Side-chain preferences of a nanobody against an ASCH domain-containing protein

The surface covered by the nanobody, on an ASCH domain-containing protein from Nostocales, had two parts. One was a helical stretch in which a glutamate lay among aliphatic, aromatic and sulfur-containing side chains. The other was a loop offering small hydrophobic surfaces and backbone groups available for hydrogen bonding. Every structure and every effect on binding described here came from computation, not experiment.

Target sequence: MKALSVRQPWAWAIIYALKNVENRGWPIHYRGDILIHAAKTCTKKEYQVAEEFGHCMGVVIPELISLRRGQVIGIVTIVDCQFSQVASGWGMPGQYHWKLENPREITPIPYIGQLGIFEVPDDLVREAIAHNQI

Starting nanobody sequence: QVQLQESGGGLVQPGGSLRLSCAASGLTISRSFMSWYRQAPGKERELVATTAGGGLFIQYADSVKGRFTISRDNAKNTVSLQMNSLKPEDTAVYYCNLRTYRNRRIPQYWGQGTQVTVSS

Folding the sequences together gives this model.
């Protein structure tokens, strides 16, 4: 199953805070479900910058220590991709806005992330989804 | 009612400097995105700079990095843009923009714009 690595706390925001735009410097043509992998690395500075952004969006960001990292944490659907010079919602100006819908958590899957879109074995994903539904 | 008032635009020679200011009324900017955009004739409106909250989040367009500085004064409810080493391609109408969380929405507000003209 396709996966995307996203740095915390942005990965948390996609799954739990209705962050419906992923900002990238490149367009995506894929449409469908994608796993959200929380990247392993997150500095205090990066966390503080994102916390400030989240407050401006009306979101309370969890403490850094409580955020999952180095794990697949959920599934979201990519439904569109548009370039915009102007900010809108979670969309930053001058970037490709990957429009996201239907965020849902899964039982976390420890996994080493990769740059860009990468694959996670389907059997790991099916097991994590089945466990979450019990 | 939220209002944004820009000031500081004008005519300047290449290499000169200008300082734009934007005063917000009707809400406090301490939990808002404050941005400057610009639009030249026949072109799309583009980001110049943005800042959020207490000022840790800052973004500049690549074309202005090192020349322009965005700053905010939350106590005076203002955002400013210091523009140095101005070039003819910086000629545009500059707009102040405010985005804030309010009533489970992120409303966006625009100033009326201020003209900056860089010409020899």
């Amino acid at each position: 199953m396709k996966a995307l690595s996203v740095r915390q706390p942005w990965a948390w925001a996609i799954i739990y805070a209705l962050k419906n735009v992923e900002n990238r410097g490149w367009p995506i043509h894929y449409r469908g479900d994608i796993l959200i992998h929380a990247a392993k690395t997150c500095t205090k500075k990066e966390y503080q910058v994102a916390e400030e952004f989240g407050h401006c969006m009306g979101v309370v960001i969890p403490e850094l220590i409580s955020l999952r990292r180095g794990q697949v944490i959920g599934i979201v659907t990519i439904v569109d991709c548009q370039f915009s010079q102007v900010a809108s919602g979670w969309g930053m100006p001058g970037q490709y806005h990957w429009k996201l819908e239907n965020p849902r958590e899964i039982t976390p899957i420890p996994y080493i992330g990769q740059l860009g879109i990468f694959e996670v074995p389907d059997d790991l994903v099916r097991e994590a989804i089945a466990h979450n539904q019990i | 009612q939220v209002q944004l008032q820009e000031s500081g635009g004008g005519l300047v020679q290449p290499g000169g400097s200008l300082r734009l200011s934007c005063a917000a009324s009707g809400l406090t900017i301490s939990r808002s995105f404050m941005s400057w955009y610009r639009q030249a004739p026949g072109k799309e409106r583009e980001l110049v700079a943005t800042t959020a909250g207490g000022g840790l989040f800052i973004q500049y367009a690549d074309s202005v990095k090192g020349r322009f500085t965005i700053s905010r004064d939350n106590a005076k409810n203002t955002v400013s843009l210091q523009m140095n080493s101005l070039k003819p391609e910086d000629t545009a109408v500059y707009y102040c923009n405010l985005r804030t969380y309010r009533n489970r929405r992120i409303p966006q507000y625009w100033g009326q714009g201020t003209q900056v003209t860089v010409s020899s």

Residues were numbered sequentially along each chain, not by an antibody scheme. In the starting design, the binder's CDR2 backbone hydrogen-bonded to target Glu52, while binder Phe33 and Phe57 both lay against target Phe53. CDR3 reached target Met57 at the end of the helix and Ala87 in the loop, and the binder's framework residues Tyr37, Leu47 and Trp110 together covered target Val86 and Pro93. Each round altered the running best and was judged against it.

Round 1. The model output for Leu56Tyr indicated impaired binding to the target. In CDR2, Leu56 had rested against target Gln48 and Glu52, and the tyrosine kept these contacts and the backbone hydrogen bond to Glu52 while also reaching target Val49. Elsewhere, binder Trp110 lost contact with target Val86. The local contacts did not explain the decline, and the substitution was dropped.

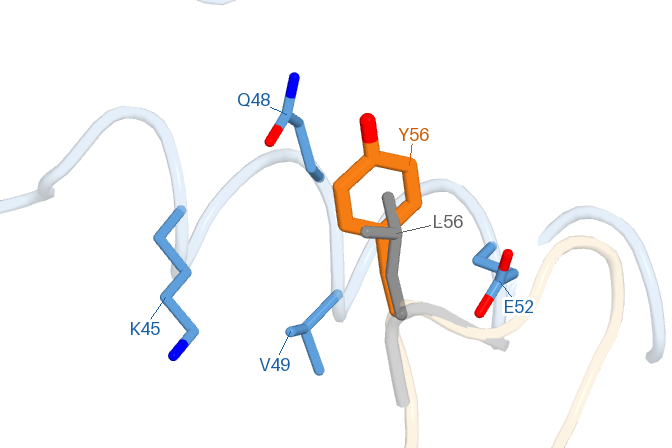
Leu56Tyr beside target Lys45, Gln48, Val49 and Glu52, with the old side chain in gray, the new one in orange and target residues in blue. In every panel, a dashed line is a polar contact in that particular model; the discussion ignores those that don't recur across predictions.

Round 2. With Phe57Lys, the binder was expected to bind far less tightly. The CDR2 phenylalanine had bridged Val49 and Phe53 of the target helix and Met92 of the target loop. The variant could not be placed reliably, so its contacts were unknown, but a charged amine would plausibly be costly to bury in so hydrophobic a site. Phe57 was retained.

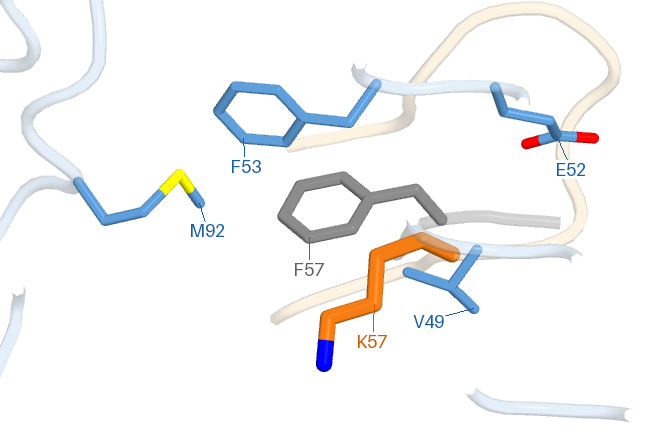
Phe57Lys with target Val49, Glu52, Phe53 and Met92.

Round 3. After Arg99His, predicted binding of the target deteriorated sharply. Arg99, in CDR3, had lain against target Ala87 and hydrogen-bonded to the backbone of target Gly89, whereas histidine only grazed them. Binder Gln59 also ceased to pack against target Pro93. The short, rigid imidazole may have been unable to follow the loop as a flexible side chain could. The starting design remained the running best.

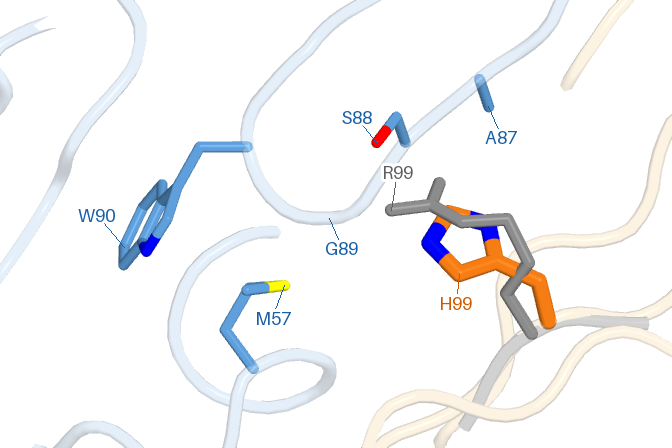
Arg99His with target Met57, Ala87, Ser88, Gly89 and Trp90.

Round 4. For the Gly55Arg variant, binding to the target was predicted to improve. This CDR2 position bonded to target Glu52 through its backbone both before and after, and no salt bridge appeared. Nearby, binder Ala52 gained contact with target Glu52 and binder Leu56 with target Val49, although binder Gly54 lost its hydrogen bond to Glu52 and binder Gln59 its packing against target Pro93. Replacing a flexible glycine may have settled CDR2 differently on the helix. Gly55Arg was carried forward.

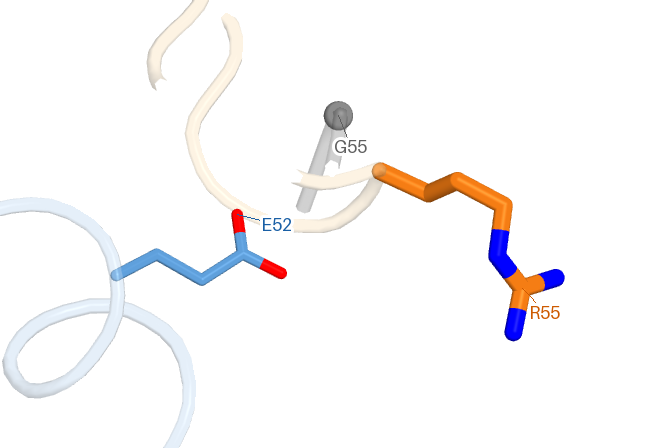
Gly55Arg beside target Glu52.

Round 5. The computed outcome of Phe57Tyr was no real change in binding. Like phenylalanine, tyrosine contacted target Val49, Phe53 and Met92 and kept the backbone bond to Glu52, suggesting that the ring mattered more than the hydroxyl. Binder Gly54 and Gln59 recovered the contacts they had just lost, while binder Tyr37 left target Pro93 and binder Gln108 lost a hydrogen bond to the backbone of target Ala87. The substitution was not adopted in this round.

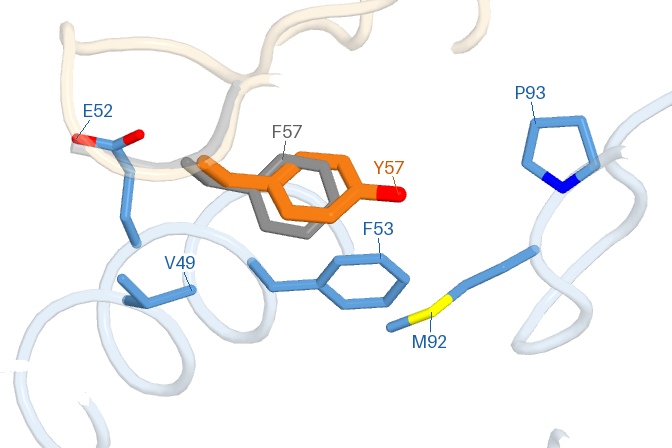
Phe57Tyr with target Val49, Glu52, Phe53, Met92 and Pro93.

Round 6. Put simply, Leu56Tyr, now made alongside Arg55, was predicted to make the binder stick more tightly. The tyrosine preserved leucine's contacts with target Gln48, Val49 and Glu52 and added a hydrogen bond to Gln48, which it had not formed in round 1. Only position 55 distinguished the two backgrounds, so Arg55 may have helped to orient the phenol toward the glutamine amide. Tyr56 joined Arg55 in the running best.

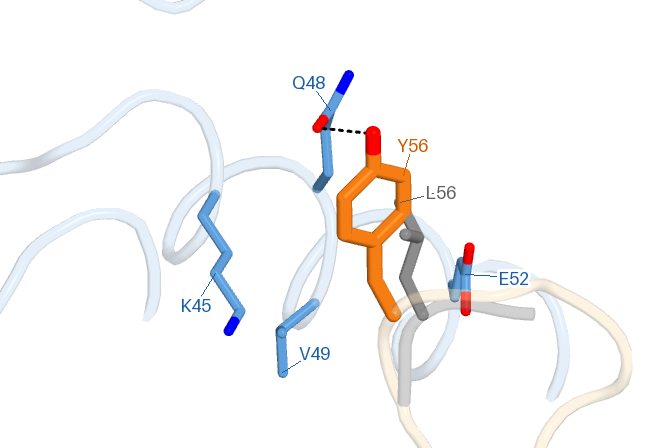
Leu56Tyr with target Lys45, Gln48, Val49 and Glu52.

Round 7. Modelling of Phe33Tyr+Arg55Lys+Tyr101His indicated greatly impaired binding. In CDR1, Tyr33 still touched target Phe53 and Cys56 but exchanged Met57 for Met92. Lys55 kept the backbone bond to target Glu52, and His101 in CDR3 retained contact with target Met57 and Gly58 while adding a backbone-to-backbone hydrogen bond with Cys56. A hydroxyl in the hydrophobic surroundings of position 33 was one possible cause, but the effects could not be separated. All three substitutions were discarded.

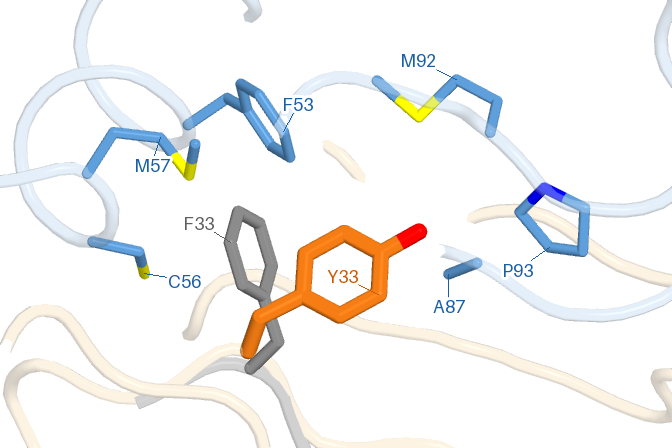
Phe33Tyr with target Phe53, Cys56, Met57, Ala87, Met92 and Pro93.

Round 8. With Phe57Tyr+Arg99Leu+Ile106Phe, the binder was expected to bind more tightly. Tyr57 reproduced the contacts of phenylalanine, and Leu99 stayed against target Ala87 while giving up arginine's hydrogen bond to Gly89. Also in CDR3, Phe106 lay against target Met57 and Gly89, as isoleucine had in the running best. No new partners explained the gain, although a more hydrophobic CDR3 may have suited this largely nonpolar patch. No single substitution could be credited, and all three were carried forward.

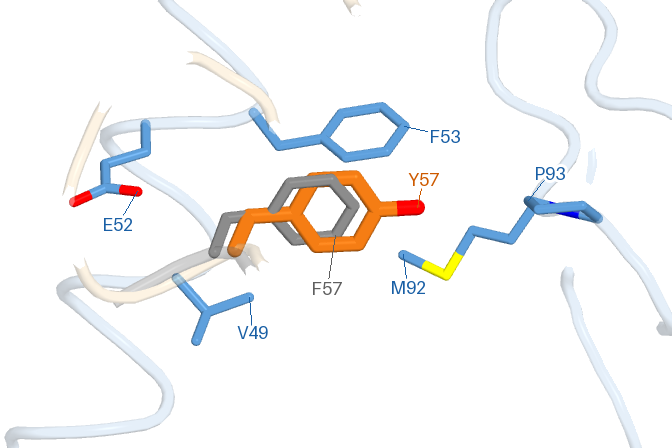
Phe57Tyr among target Val49, Glu52, Phe53, Met92 and Pro93.

Round 9. After Phe33Tyr+Ala52Tyr+Arg55Asn, modelled binding deteriorated severely. In the running best, Phe33 had covered target Phe53, Cys56 and Met57, while Ala52 and the backbone of Arg55 engaged target Glu52. No trustworthy arrangement of the new complex emerged. Crowding by a large ring in place of alanine was conceivable, but the other substitutions could equally have contributed. None was kept.

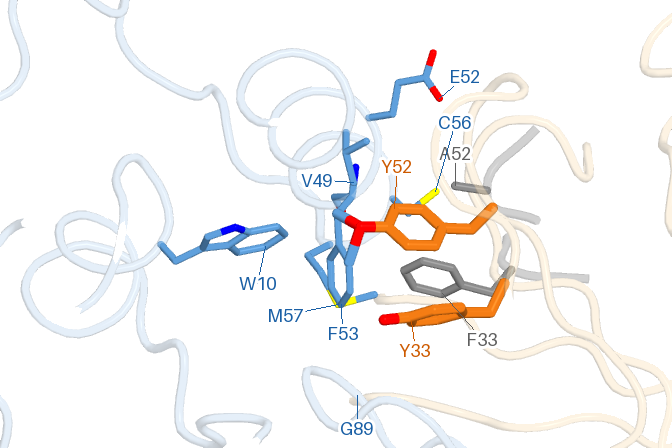
Ala52Tyr and Phe33Tyr with target residues including Val49, Glu52, Phe53, Cys56 and Met57.

Round 10. For the Tyr56Leu reversion, binding to the target was predicted to weaken. Leucine maintained the packing against target Gln48, Val49 and Glu52 but could not supply the hydrogen bond to Gln48. A bond gained between binder Gln59 and the backbone of target Pro93 apparently did not compensate. Together with round 6, this suggested that tyrosine was useful when it could bond to Gln48. Tyr56 stayed.

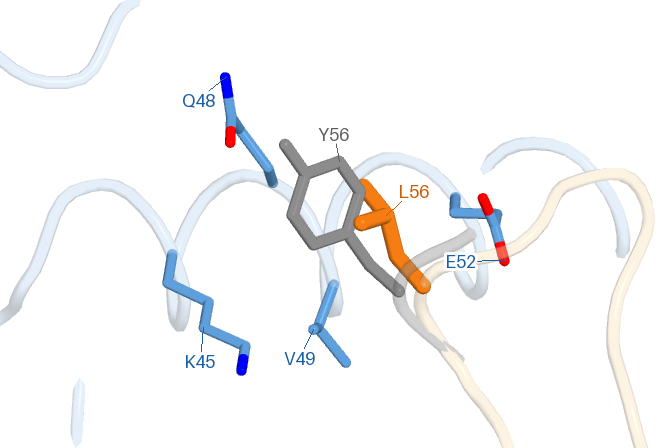
Tyr56Leu with target Lys45, Gln48, Val49 and Glu52.

Round 11. The predicted outcome of Leu99Met was essentially unchanged binding. Leucine had contacted target Ala87, and the longer methionine extended to Ser88 and Gly89 as well. Binder Leu47 also gained a backbone hydrogen bond to target Gln85, and binder Thr50 met target Pro93. The broader contact brought no evident advantage, suggesting that either nonpolar side chain sufficed. The running best kept Leu99.

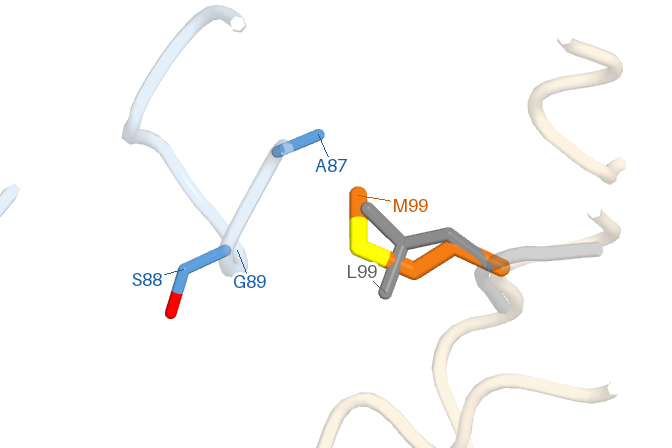
Leu99Met beside target Ala87, Ser88 and Gly89.

Round 12. In short, Gly54Arg made the modelled binder stick less tightly. This CDR2 glycine had scarcely reached target Glu52, whereas the arginine formed a backbone hydrogen bond to it, so the contacts did not account for the loss. Glycine can adopt backbone angles that strain other residues, and the turn may have needed that freedom here. Gly54 was retained.

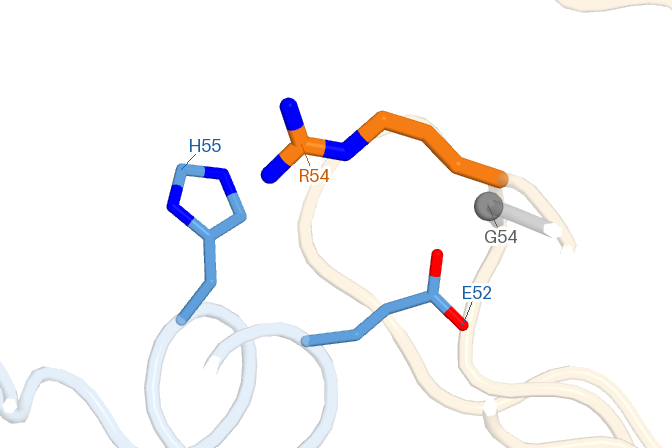
Gly54Arg beside target Glu52 and His55.

Round 13. The model output for Phe33Leu indicated largely unaltered binding. The smaller leucine held on to target Phe53 but no longer reached Cys56 or Met57. Meanwhile, binder Ala52 met target Phe53, binder Thr50 met target Pro93, and the backbone of binder Leu47 bonded to target Gln85. These gains may have offset the loss of the ring. Phe33 remained in the running best.

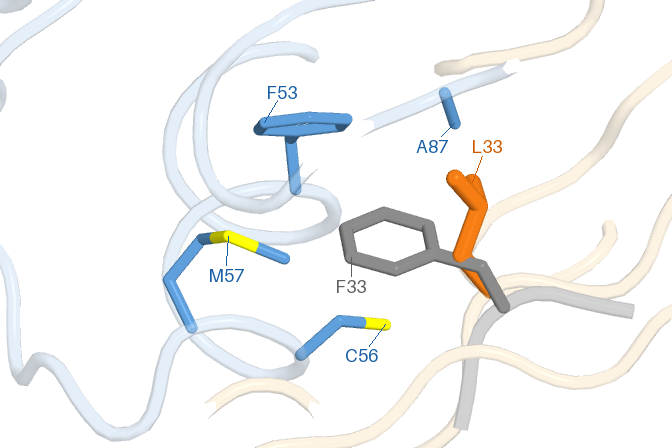
Phe33Leu with target Phe53, Cys56, Met57 and Ala87.

Round 14. With Tyr57Ser, the binder was expected to bind much less tightly. Serine kept the backbone bond to target Glu52, added a side-chain bond to it, and touched both Glu52 and Phe53. However, it lost target Val49 and Met92, and binder Leu99 came away from target Ala87. The added polar bond seemed a poor exchange for a ring spanning helix and loop, in keeping with the lysine result in round 2. Tyr57 was retained.

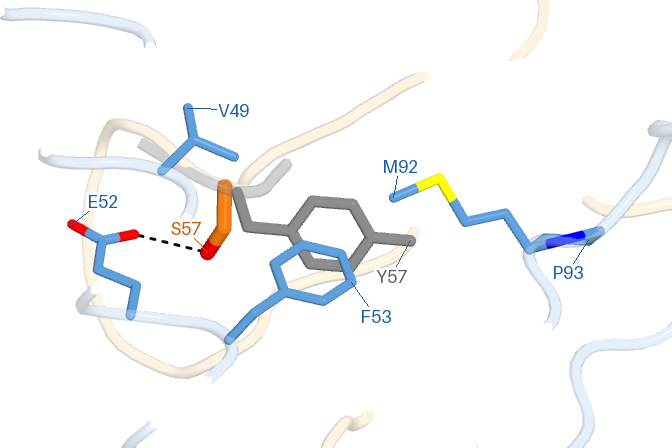
Tyr57Ser with target Val49, Glu52, Phe53, Met92 and Pro93.

Round 15. After Arg31Asn+Ala52Phe+Leu99Thr, computed binding deteriorated markedly. In CDR1, Asn31 touched target Cys56 where arginine had touched His55. Phe52 spread beyond alanine's contact with target Glu52 onto Phe53 and Cys56, and Thr99 remained against target Ala87. Binder Phe33 shifted from target Cys56 and Met57 to Ala87, Met92 and Pro93, and binder Tyr37 lost its bond to the Ala87 backbone. The new ring may have displaced Phe33, although its effect was not isolated. The set was rejected.

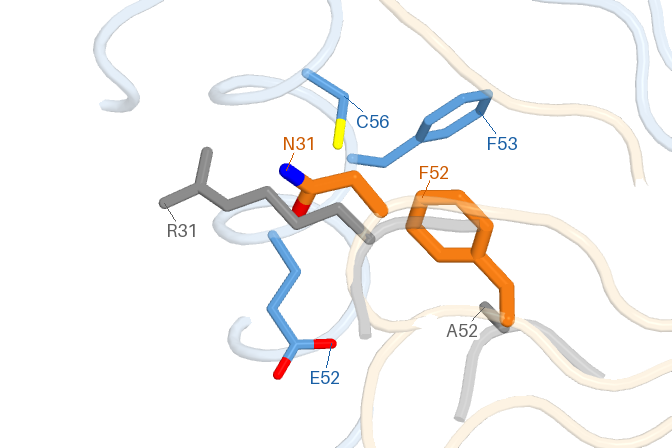
Ala52Phe and Arg31Asn with target Glu52, Phe53 and Cys56, the old binder superimposed on the new pose.

The best design overall was that of round 8, which carried Gly55Arg+Leu56Tyr+Phe57Tyr+Arg99Leu+Ile106Phe. It was predicted to bind far better than the starting nanobody, and its interface was modelled with confidence.

Final nanobody sequence: QVQLQESGGGLVQPGGSLRLSCAASGLTISRSFMSWYRQAPGKERELVATTAGGRYYIQYADSVKGRFTISRDNAKNTVSLQMNSLKPEDTAVYYCNLLTYRNRRFPQYWGQGTQVTVSS

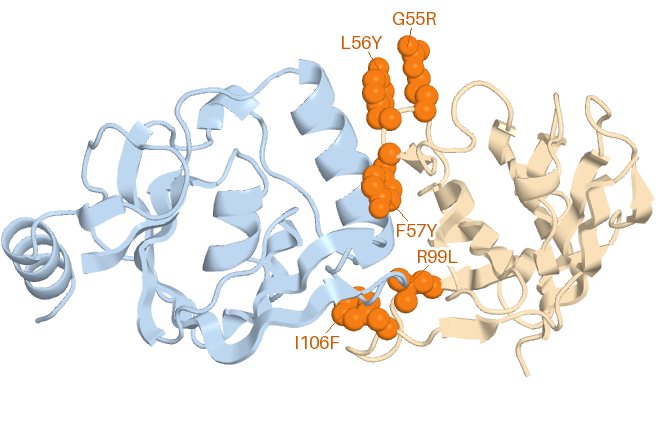
The whole final complex, with the target in pale blue, the binder in pale orange and the side chains that differ from the start as orange spheres.

Taken together, the predictions favored a binder whose CDR2 backbone, at positions 55 to 57, hydrogen-bonded to target Glu52. The clearest preference was for an aromatic ring at binder position 57, either phenylalanine or tyrosine, across target Val49, Phe53 and Met92. Arginine was preferred to glycine at position 55, and with it in place, position 56 did better with a tyrosine bonding to target Gln48. Position 33 accepted phenylalanine or leucine against target Phe53. In CDR3, leucine and methionine served comparably at position 99 against target Ala87, and Phe106 covered target Met57 and Gly89, although Leu99 and Phe106 brought a predicted gain only as part of a combination. Binder Tyr37, Leu47, Gln108 and Trp110 completed the contact with the target loop but were never varied.

The predictions disfavored lysine or serine at binder position 57, histidine at 99 and arginine in place of Gly54. Large rings at position 52 and tyrosine at 33 occurred only in combinations predicted to bind far worse, so they warranted caution without being individually implicated. Additional contacts did not by themselves signal tighter predicted binding, and the value of a substitution could reverse when its neighbor changed.